Side-chain substitutions in an antibody designed against Fe2+ transport system protein A

The starting design is an antibody Fv with no settled position on its target, Fe2+ transport system protein A from Methylacidiphilum. Its placement is too uncertain to say which residues meet. All structures and binding effects described here are computed predictions, with none measured in a laboratory.

Target sequence: MTEEKKGRAERKTAISLAEAGIGSIFYVHSIEGSAVECHRLRELGFCEKAEVVKLAHGAMTVCLVCGSKLGLNKGLAKRIFVTSAKKDSAL

Starting design: VH: QVQLVQSGAEVKKPGASVKVSCKASGYTFPVDFMNWVRQAPGQGLEWMGEIYWSKGYPYYDEKFQGRVTMTRDTSISTAYMELSRLRSDDTAVYYCARQIYVKNQEYIYWGQGTTVTVSS VL: DIQMTQSPSFLSASVGDRVTITCRASQSILSELAWYQQKPEKAPKRLIYKASTLDSGVPSRFSGSGSGTEFTLTISSLQPEDFATYYCQQDSTMTWTFGQGTKLEIK

Backbone model:
Amino acid sequence: MTEEKKGRAERKTAISLAEAGIGSIFYVHSIEGSAVECHRLRELGFCEKAEVVKLAHGAMTVCLVCGSKLGLNKGLAKRIFVTSAKKDSAL
Amino acid sequence: QVQLVQSGAEVKKPGASVKVSCKASGYTFPVDFMNWVRQAPGQGLEWMGEIYWSKGYPYYDEKFQGRVTMTRDTSISTAYMELSRLRSDDTAVYYCARQIYVKNQEYIYWGQGTTVTVSS
Amino acid sequence: DIQMTQSPSFLSASVGDRVTITCRASQSILSELAWYQQKPEKAPKRLIYKASTLDSGVPSRFSGSGSGTEFTLTISSLQPEDFATYYCQQDSTMTWTFGQGTKLEIK
Repeated sequence: MTEEKKGRAERKTAISLAEAGIGSIFYVHSIEGSAVECHRLRELGFCEKAEVVKLAHGAMTVCLVCGSKLGLNKGLAKRIFVTSAKKDSAL
Repeated sequence: QVQLVQSGAEVKKPGASVKVSCKASGYTFPVDFMNWVRQAPGQGLEWMGEIYWSKGYPYYDEKFQGRVTMTRDTSISTAYMELSRLRSDDTAVYYCARQIYVKNQEYIYWGQGTTVTVSS
Repeated sequence: DIQMTQSPSFLSASVGDRVTITCRASQSILSELAWYQQKPEKAPKRLIYKASTLDSGVPSRFSGSGSGTEFTLTISSLQPEDFATYYCQQDSTMTWTFGQGTKLEIK
């Protein structure tokens, strides 16, 4: 398996929180953004392998992470990547 | 079947507190919120807040912050809403509403309501 | 905070009429809107969720449409048992918001 194929396969297993289905358990894979933004999101509970559940997608993306209910704007939800499988995270 | 049974009617004086219970029968669910909604006589529905069943973490509407406390006791499948420093305009029917998320589905179940009357 | 405004506040109609109730959100909620029916001294009953999905056991004369900021509940042929107050509700944020209600009376 080439490095290009391996990289594509890993990206295909992760989806953004904006794309995630409601009511299923996901696990944080990675976060994209500036260093300040990534630090902020980790403080909110979006750390490697943290459980997250999406509850609504409307005016906000509403989710549960580390037992806390959070409302995220669409921009933030697009930068949090999750998997449904228990695979090792890139974080 | 999911059923919610609330405690009986209450009559209180201004300045007192009231604690309404809501007992959930049957099933447990991993993503489960108990909401509290009130309705003053002849008025619309007013959301007060919720409690996340699994962790017991509440989230309150601003209007009730500082006066309301929502708790639950998992051993008897019961949620509680306590409202303090009661005023006459807190006279209402108080409902619990259980919100459950399962595989892209949202389910909602309502208690029968508890009448709370605040009068001198 | 999202405001939900229903129109009309009061409606009188005859059995067999087509009835339309509207709900406007102060900002887009996409399709995260429910419609409730409440009869006197009863708990609210959800009729429609996700703007247009009929809840289990609800008669097919009820329908919902809309997305974004404008939503409609339609009763295609009004029945005597439809005398009630109707509420829209959004659940697209950290909170619930109800419309002020539409009281429907049957002539």

Binder residues are marked HC for heavy chain or LC for light chain, and numbering runs sequentially along each chain rather than following an antibody scheme. Each candidate is made from and compared with the reference, the best design so far.

The first candidate exchanges two aromatic residues in CDR-H2, with HC Y52F and HC Y57W. Neither tyrosine has an identifiable partner in the starting design. Predicted binding is weaker, and the Fv's position remains uncertain. One substitution removes a hydroxyl and the other enlarges the ring system, but no reliable contacts show which matters.

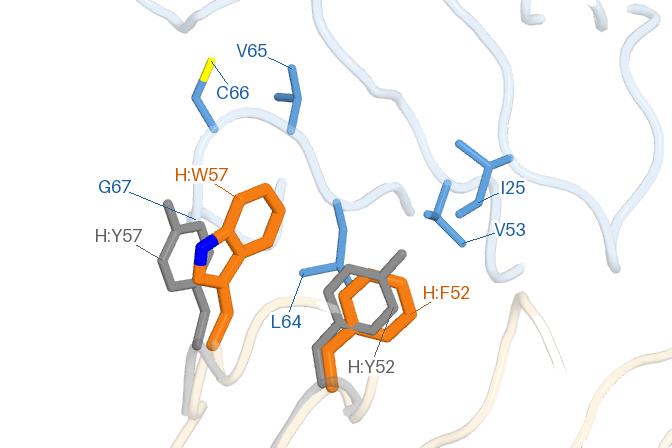
HC Y52F and HC Y57W near target I25, V53, L64 and G67, with the old binder laid onto the new pose, old side chains in gray, new ones in orange and target residues in blue. Each close-up shows one of several predicted models, with close polar atoms joined by dashes; a bond that most other predictions lack is treated as absent in the text.

HC E50V replaces a CDR-H2 glutamate, also without assignable contacts, with a small hydrophobic residue. This candidate is inferior by the score and still lacks a dependable placement. The negative charge may be useful, though this structure cannot show how.

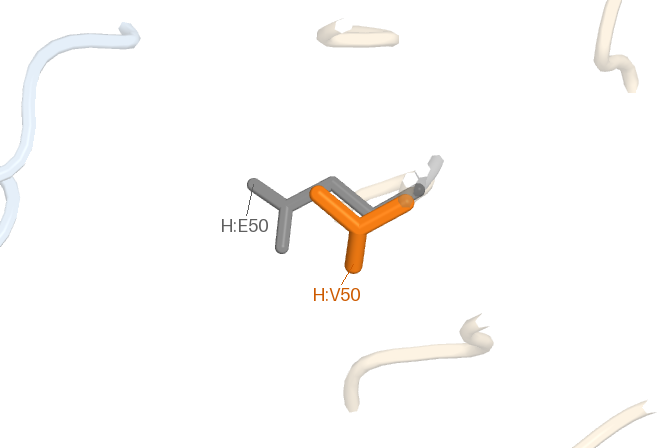
HC E50V, with the old binder laid onto the new pose and no target residue close enough to draw.

Next, HC F33W enlarges a ring in CDR-H1, while HC Y57I trades a ring for a branched aliphatic side chain. What the old residues touch is again unknown. The pair is predicted to diminish binding. With the pose unresolved, contacts offer no explanation, and the starting design remains the reference.

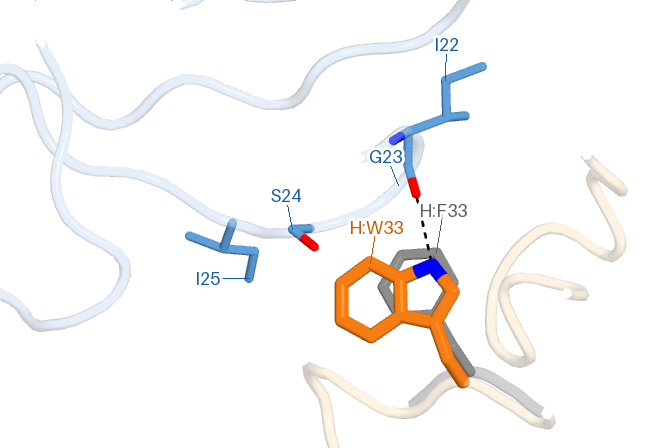
HC F33W beside target I22, G23, S24 and I25, with the old binder laid onto the new pose.

HC K103P puts proline in CDR-H3 in place of a long, positively charged lysine with no defined partner. Predicted binding is stronger, and this candidate becomes the reference. The Fv now takes a definite position, with HC P103 grazing the target loop at I22, G23 and S24. Such light contact seems unlikely to explain the gain alone. Proline restricts the backbone, so it may hold CDR-H3 in a suitable shape while staying compact enough to sit beside the target loop.

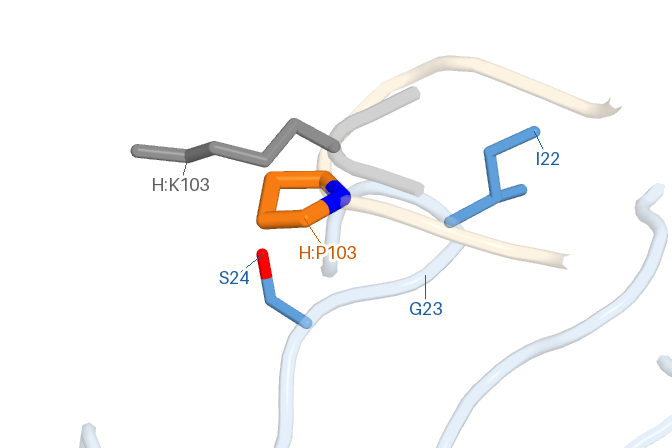
HC K103P beside target I22, G23 and S24.

The following candidate combines HC P103K, restoring lysine, with LC M94S in CDR-L3. In the reference, the proline brushes target I22 to S24, and the methionine lies against target K69, L70 and G71. Predicted binding is far weaker, and the Fv loses its defined position. Undoing the proline could be enough to cause this. Serine also lacks methionine's reach along the target strand, but its share of the loss cannot be separated.

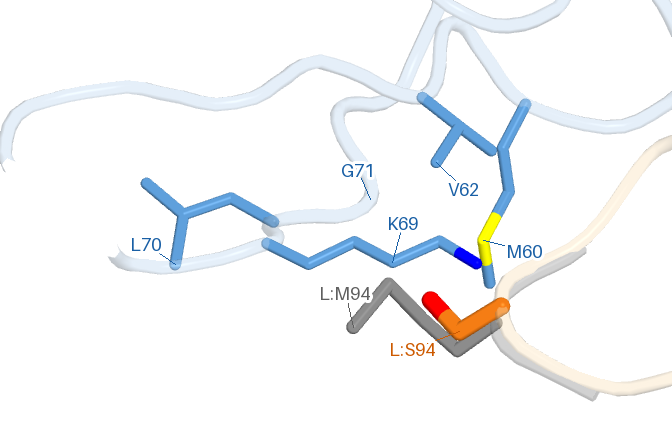
LC M94S laid onto the reference pose, near target M60, V62, K69, L70 and G71.

HC Y52V and LC S92V introduce a valine into each chain. The tyrosine rests on target L64 and G67. The serine hydrogen-bonds to the backbone of target A59, and its own backbone bonds to that of target M60. By the score, the result is far inferior, and no trustworthy pose remains. Valine supplies neither a broad ring nor a hydroxyl, so either substitution could be responsible.

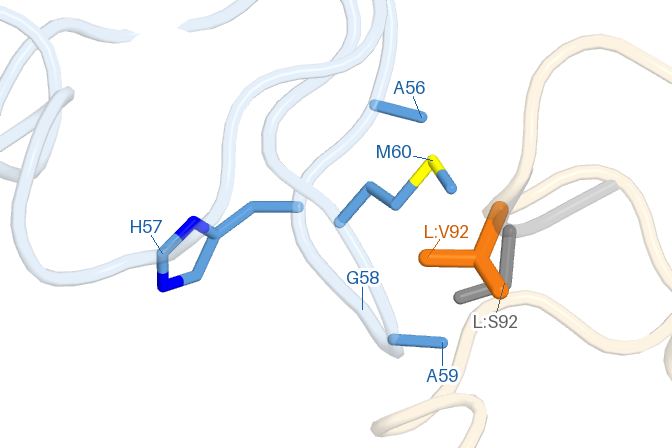
LC S92V laid onto the reference pose, beside target A56 through M60.

In CDR-L1, LC E32W replaces a glutamate that sits against target A56 and H57 and hydrogen-bonds to the latter's backbone. The substitution is predicted to diminish binding greatly, leaving the complex without a clear arrangement. A carboxylate can accept a hydrogen bond from a backbone amide. Tryptophan cannot take over that role, and its bulk probably fits poorly so close to the target's main chain.

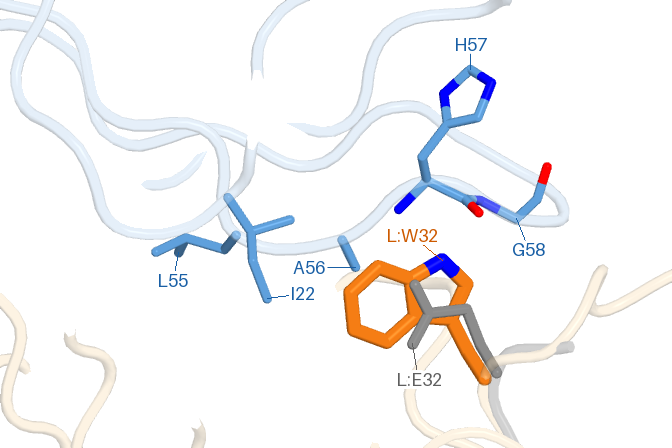
LC E32W laid onto the reference pose, near target L55, A56, H57 and G58.

LC S92V now appears alone, changing the serine that bonds to the backbone at target A59 and M60 while leaving HC Y52 intact. Predicted binding is much weaker, and the placement is again unreliable. This substitution is therefore sufficient for a large loss, although that does not show HC Y52V to be harmless. Valine removes the hydroxyl, and its branching may also push the two backbones apart.

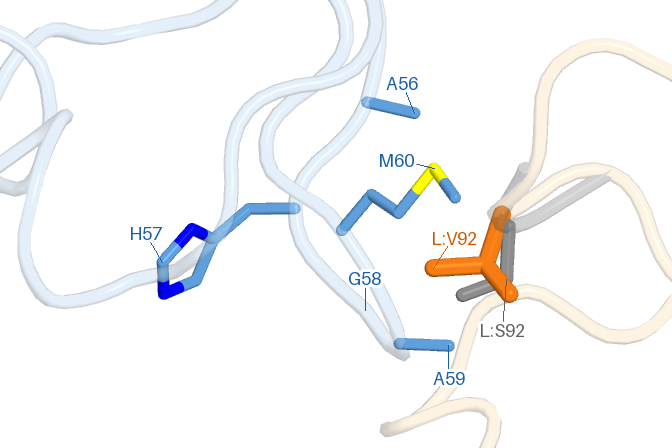
LC S92V alone, overlaid on the reference pose with target A56, H57, G58, A59 and M60.

HC Y101R changes a CDR-H3 tyrosine that leans on target L55. The candidate is far inferior by the score, with a pose too uncertain to assign new contacts. Leucine offers a nonpolar surface that suits an aromatic ring. Arginine probably covers it less well and brings a charge that is costly to shield from water.

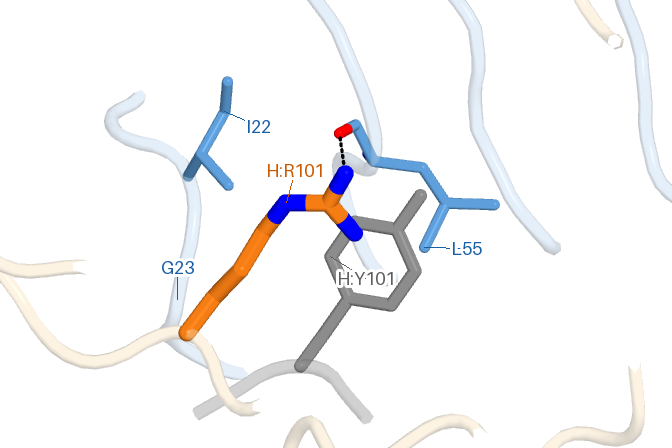
HC Y101R with target I22, G23 and L55.

Another pairing joins HC N104Q with LC I29R. The asparagine shares a backbone-to-backbone hydrogen bond with target I22, while the isoleucine only skims target G58 and A59. Together they are predicted to diminish binding sharply, and the Fv no longer settles in one place. Glutamine could in principle keep a backbone bond, so the old contacts do not readily explain this. Either substitution might disturb the shape of its own loop.

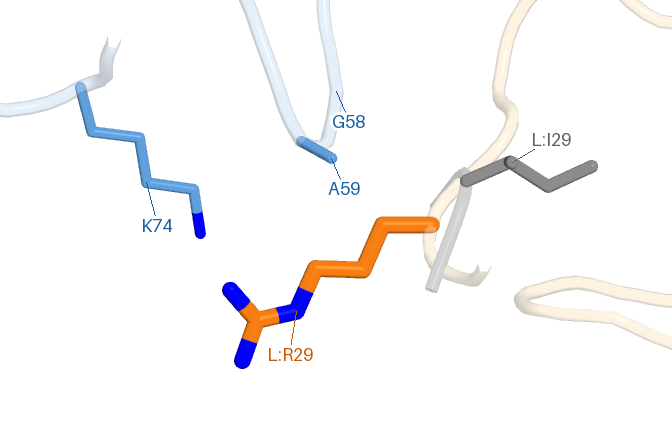
LC I29R with target G58, A59 and K74.

LC S92F and LC T93S alter neighbors in CDR-L3. The serine makes its hydrogen bonds to target A59 and M60, and the threonine presses against that same methionine. Predicted binding comes out far weaker, with no dependable pose. Phenylalanine, like valine before it, removes the hydroxyl and adds bulk, which fits a need for a small polar residue at LC position 92. Losing the threonine's methyl group may contribute too.

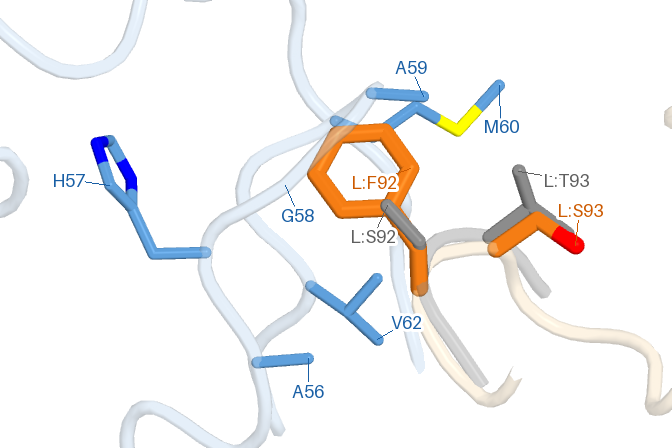
LC S92F and LC T93S laid onto the reference pose, near target G58, A59, M60 and V62.

LC S28K lengthens a CDR-L1 residue that has only glancing contact with target A59. The candidate is inferior by the score, and its placement becomes uncertain. So marginal a contact explains little, though a long, charged side chain may be awkward at this edge. The reference still carries only HC K103P.

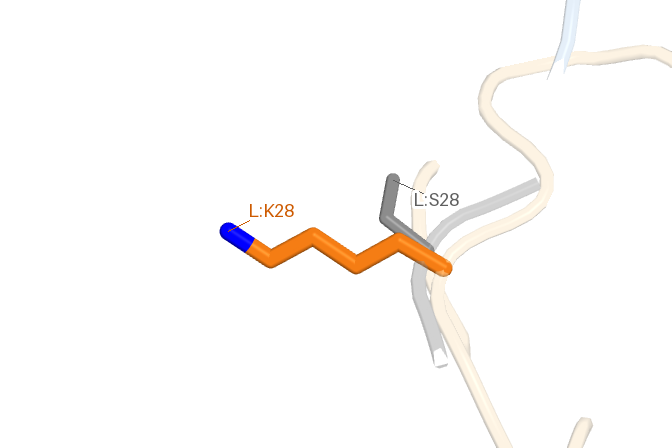
LC S28K, with no target residue near enough to be drawn.

HC Y57K places lysine in CDR-H2, where the tyrosine lies against target G67. This is predicted to boost binding, and the substitution joins the reference. HC K57 hydrogen-bonds to target S68, and new packing appears elsewhere: HC V31 against target L64, LC E32 against target G58, and LC S92 against target A59. A flexible side chain with a polar tip may let the whole Fv sit more closely. The tryptophan and isoleucine tried earlier lack such a tip, though both came with other substitutions and before the proline.

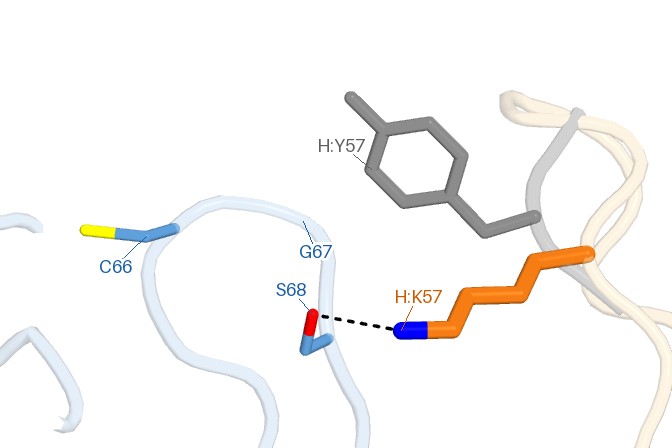
HC Y57K beside target C66, G67 and S68.

HC P103H exchanges the proline, which now rests against target S24, for histidine. Predicted binding is far weaker. The Fv keeps a defined pose, with HC H103 just brushing target I22, G23 and S24, and HC N104 even gains a hydrogen bond to the backbone of target I22. An added bond evidently does not guarantee a better design. Since both lysine and histidine trail proline here, its compact shape or backbone restraint is the likely advantage.

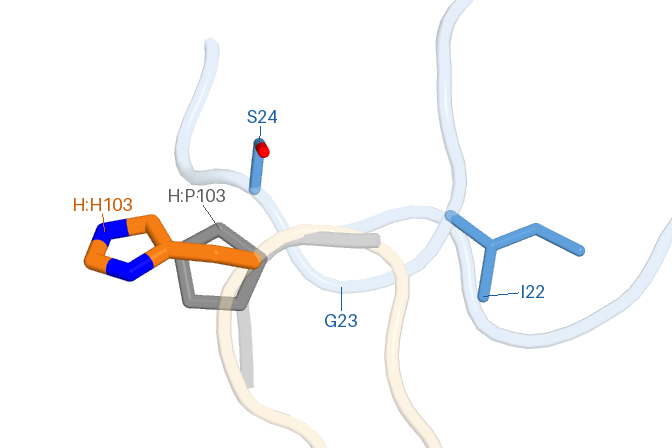
HC P103H beside target I22, G23 and S24.

HC P30R in CDR-H1 comes together with LC D91M in CDR-L3. This proline has no consistent contact with the target, and the aspartate only just reaches target A56. The candidate is superior by the score, so both substitutions enter the reference. HC R30 lies along target I25 and forms a salt bridge with target E51, while LC M91 keeps the same faint contact as the aspartate. Arginine's hydrocarbon stem and charged end plausibly suit a hydrophobic residue beside an acidic one. However, neither substitution is tested alone, so the gain belongs to the pair.

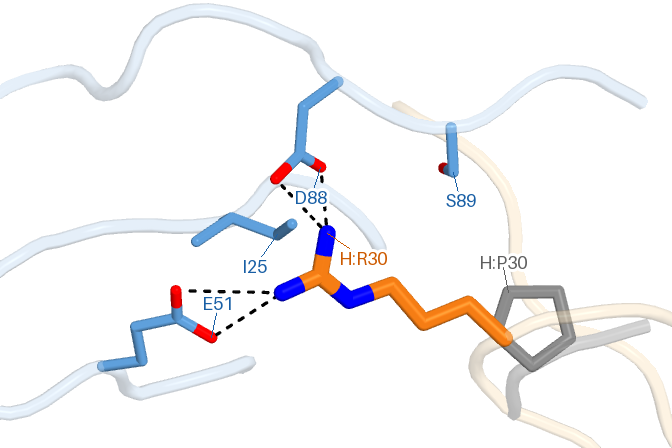
HC P30R with target I25, E51, D88 and S89.

HC R30W and LC I29T then replace the arginine that meets target I25 and E51 and the isoleucine that lightly touches target H57, G58 and A59. Predicted binding is weaker, and the reference stands. HC W30 stays against target I25 but cannot form the salt bridge. LC T29 grazes only target G58 and A59, and HC P103 loses its packing against target S24. The missing charge pair is a plausible cause, although the light chain substitution may share in the loss.

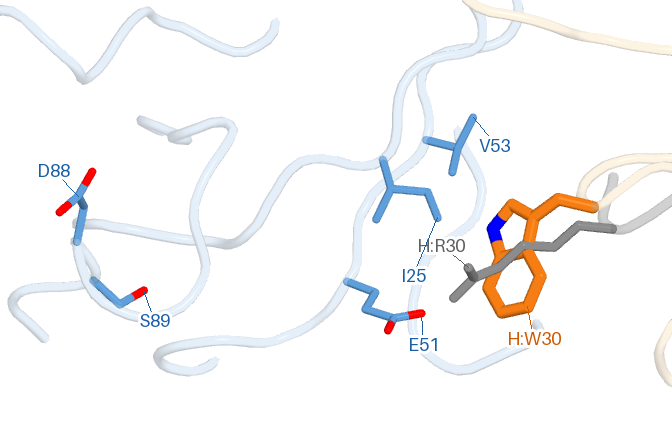
HC R30W with target I25, E51, V53, D88 and S89.

The best design overall carries HC P30R, HC Y57K, HC K103P and LC D91M. Its predicted binding is far stronger than that of the starting design, and its interface is modelled with moderate confidence.

Final design: VH: QVQLVQSGAEVKKPGASVKVSCKASGYTFRVDFMNWVRQAPGQGLEWMGEIYWSKGKPYYDEKFQGRVTMTRDTSISTAYMELSRLRSDDTAVYYCARQIYVPNQEYIYWGQGTTVTVSS VL: DIQMTQSPSFLSASVGDRVTITCRASQSILSELAWYQQKPEKAPKRLIYKASTLDSGVPSRFSGSGSGTEFTLTISSLQPEDFATYYCQQMSTMTWTFGQGTKLEIK

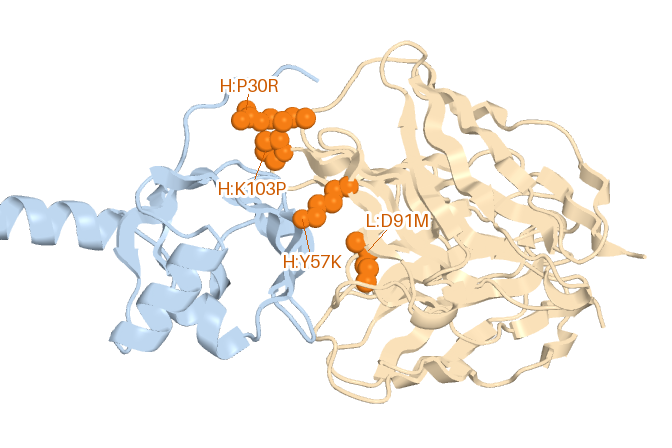
The whole final complex, with the target in pale blue, the binder in pale orange and the side chains that differ from the start as orange spheres.

Against this target, the predictions favor a close fit to exposed backbone. Beside target I22 to S24, they prefer compact, rigid proline at HC position 103, with neighboring HC N104 bonding backbone to backbone. Along target A56 to M60, they favor side chains that can hydrogen-bond to the main chain, namely LC E32 and the small LC S92, while LC L30 and LC T93 add packing.

Across the target's strands, the favored design uses aromatic and other nonpolar surfaces. HC Y101 and HC F33 cover target L55, HC Y52 and HC V31 meet target L64, and LC M94 stretches along target K69 to G71. Of these, only HC Y101 is tested by a lone substitution. Charged side chains fit where they have a partner: HC K57 with target S68, HC R30 with target E51, and HC E50 in a salt bridge with target K69.

The predictions argue against lysine or histidine at HC position 103, hydrophobic replacements for LC E32 or LC S92, arginine against target L55, and lysine at LC position 28. They also favor keeping both salt bridges, even where a hydrophobic replacement could preserve some of the packing.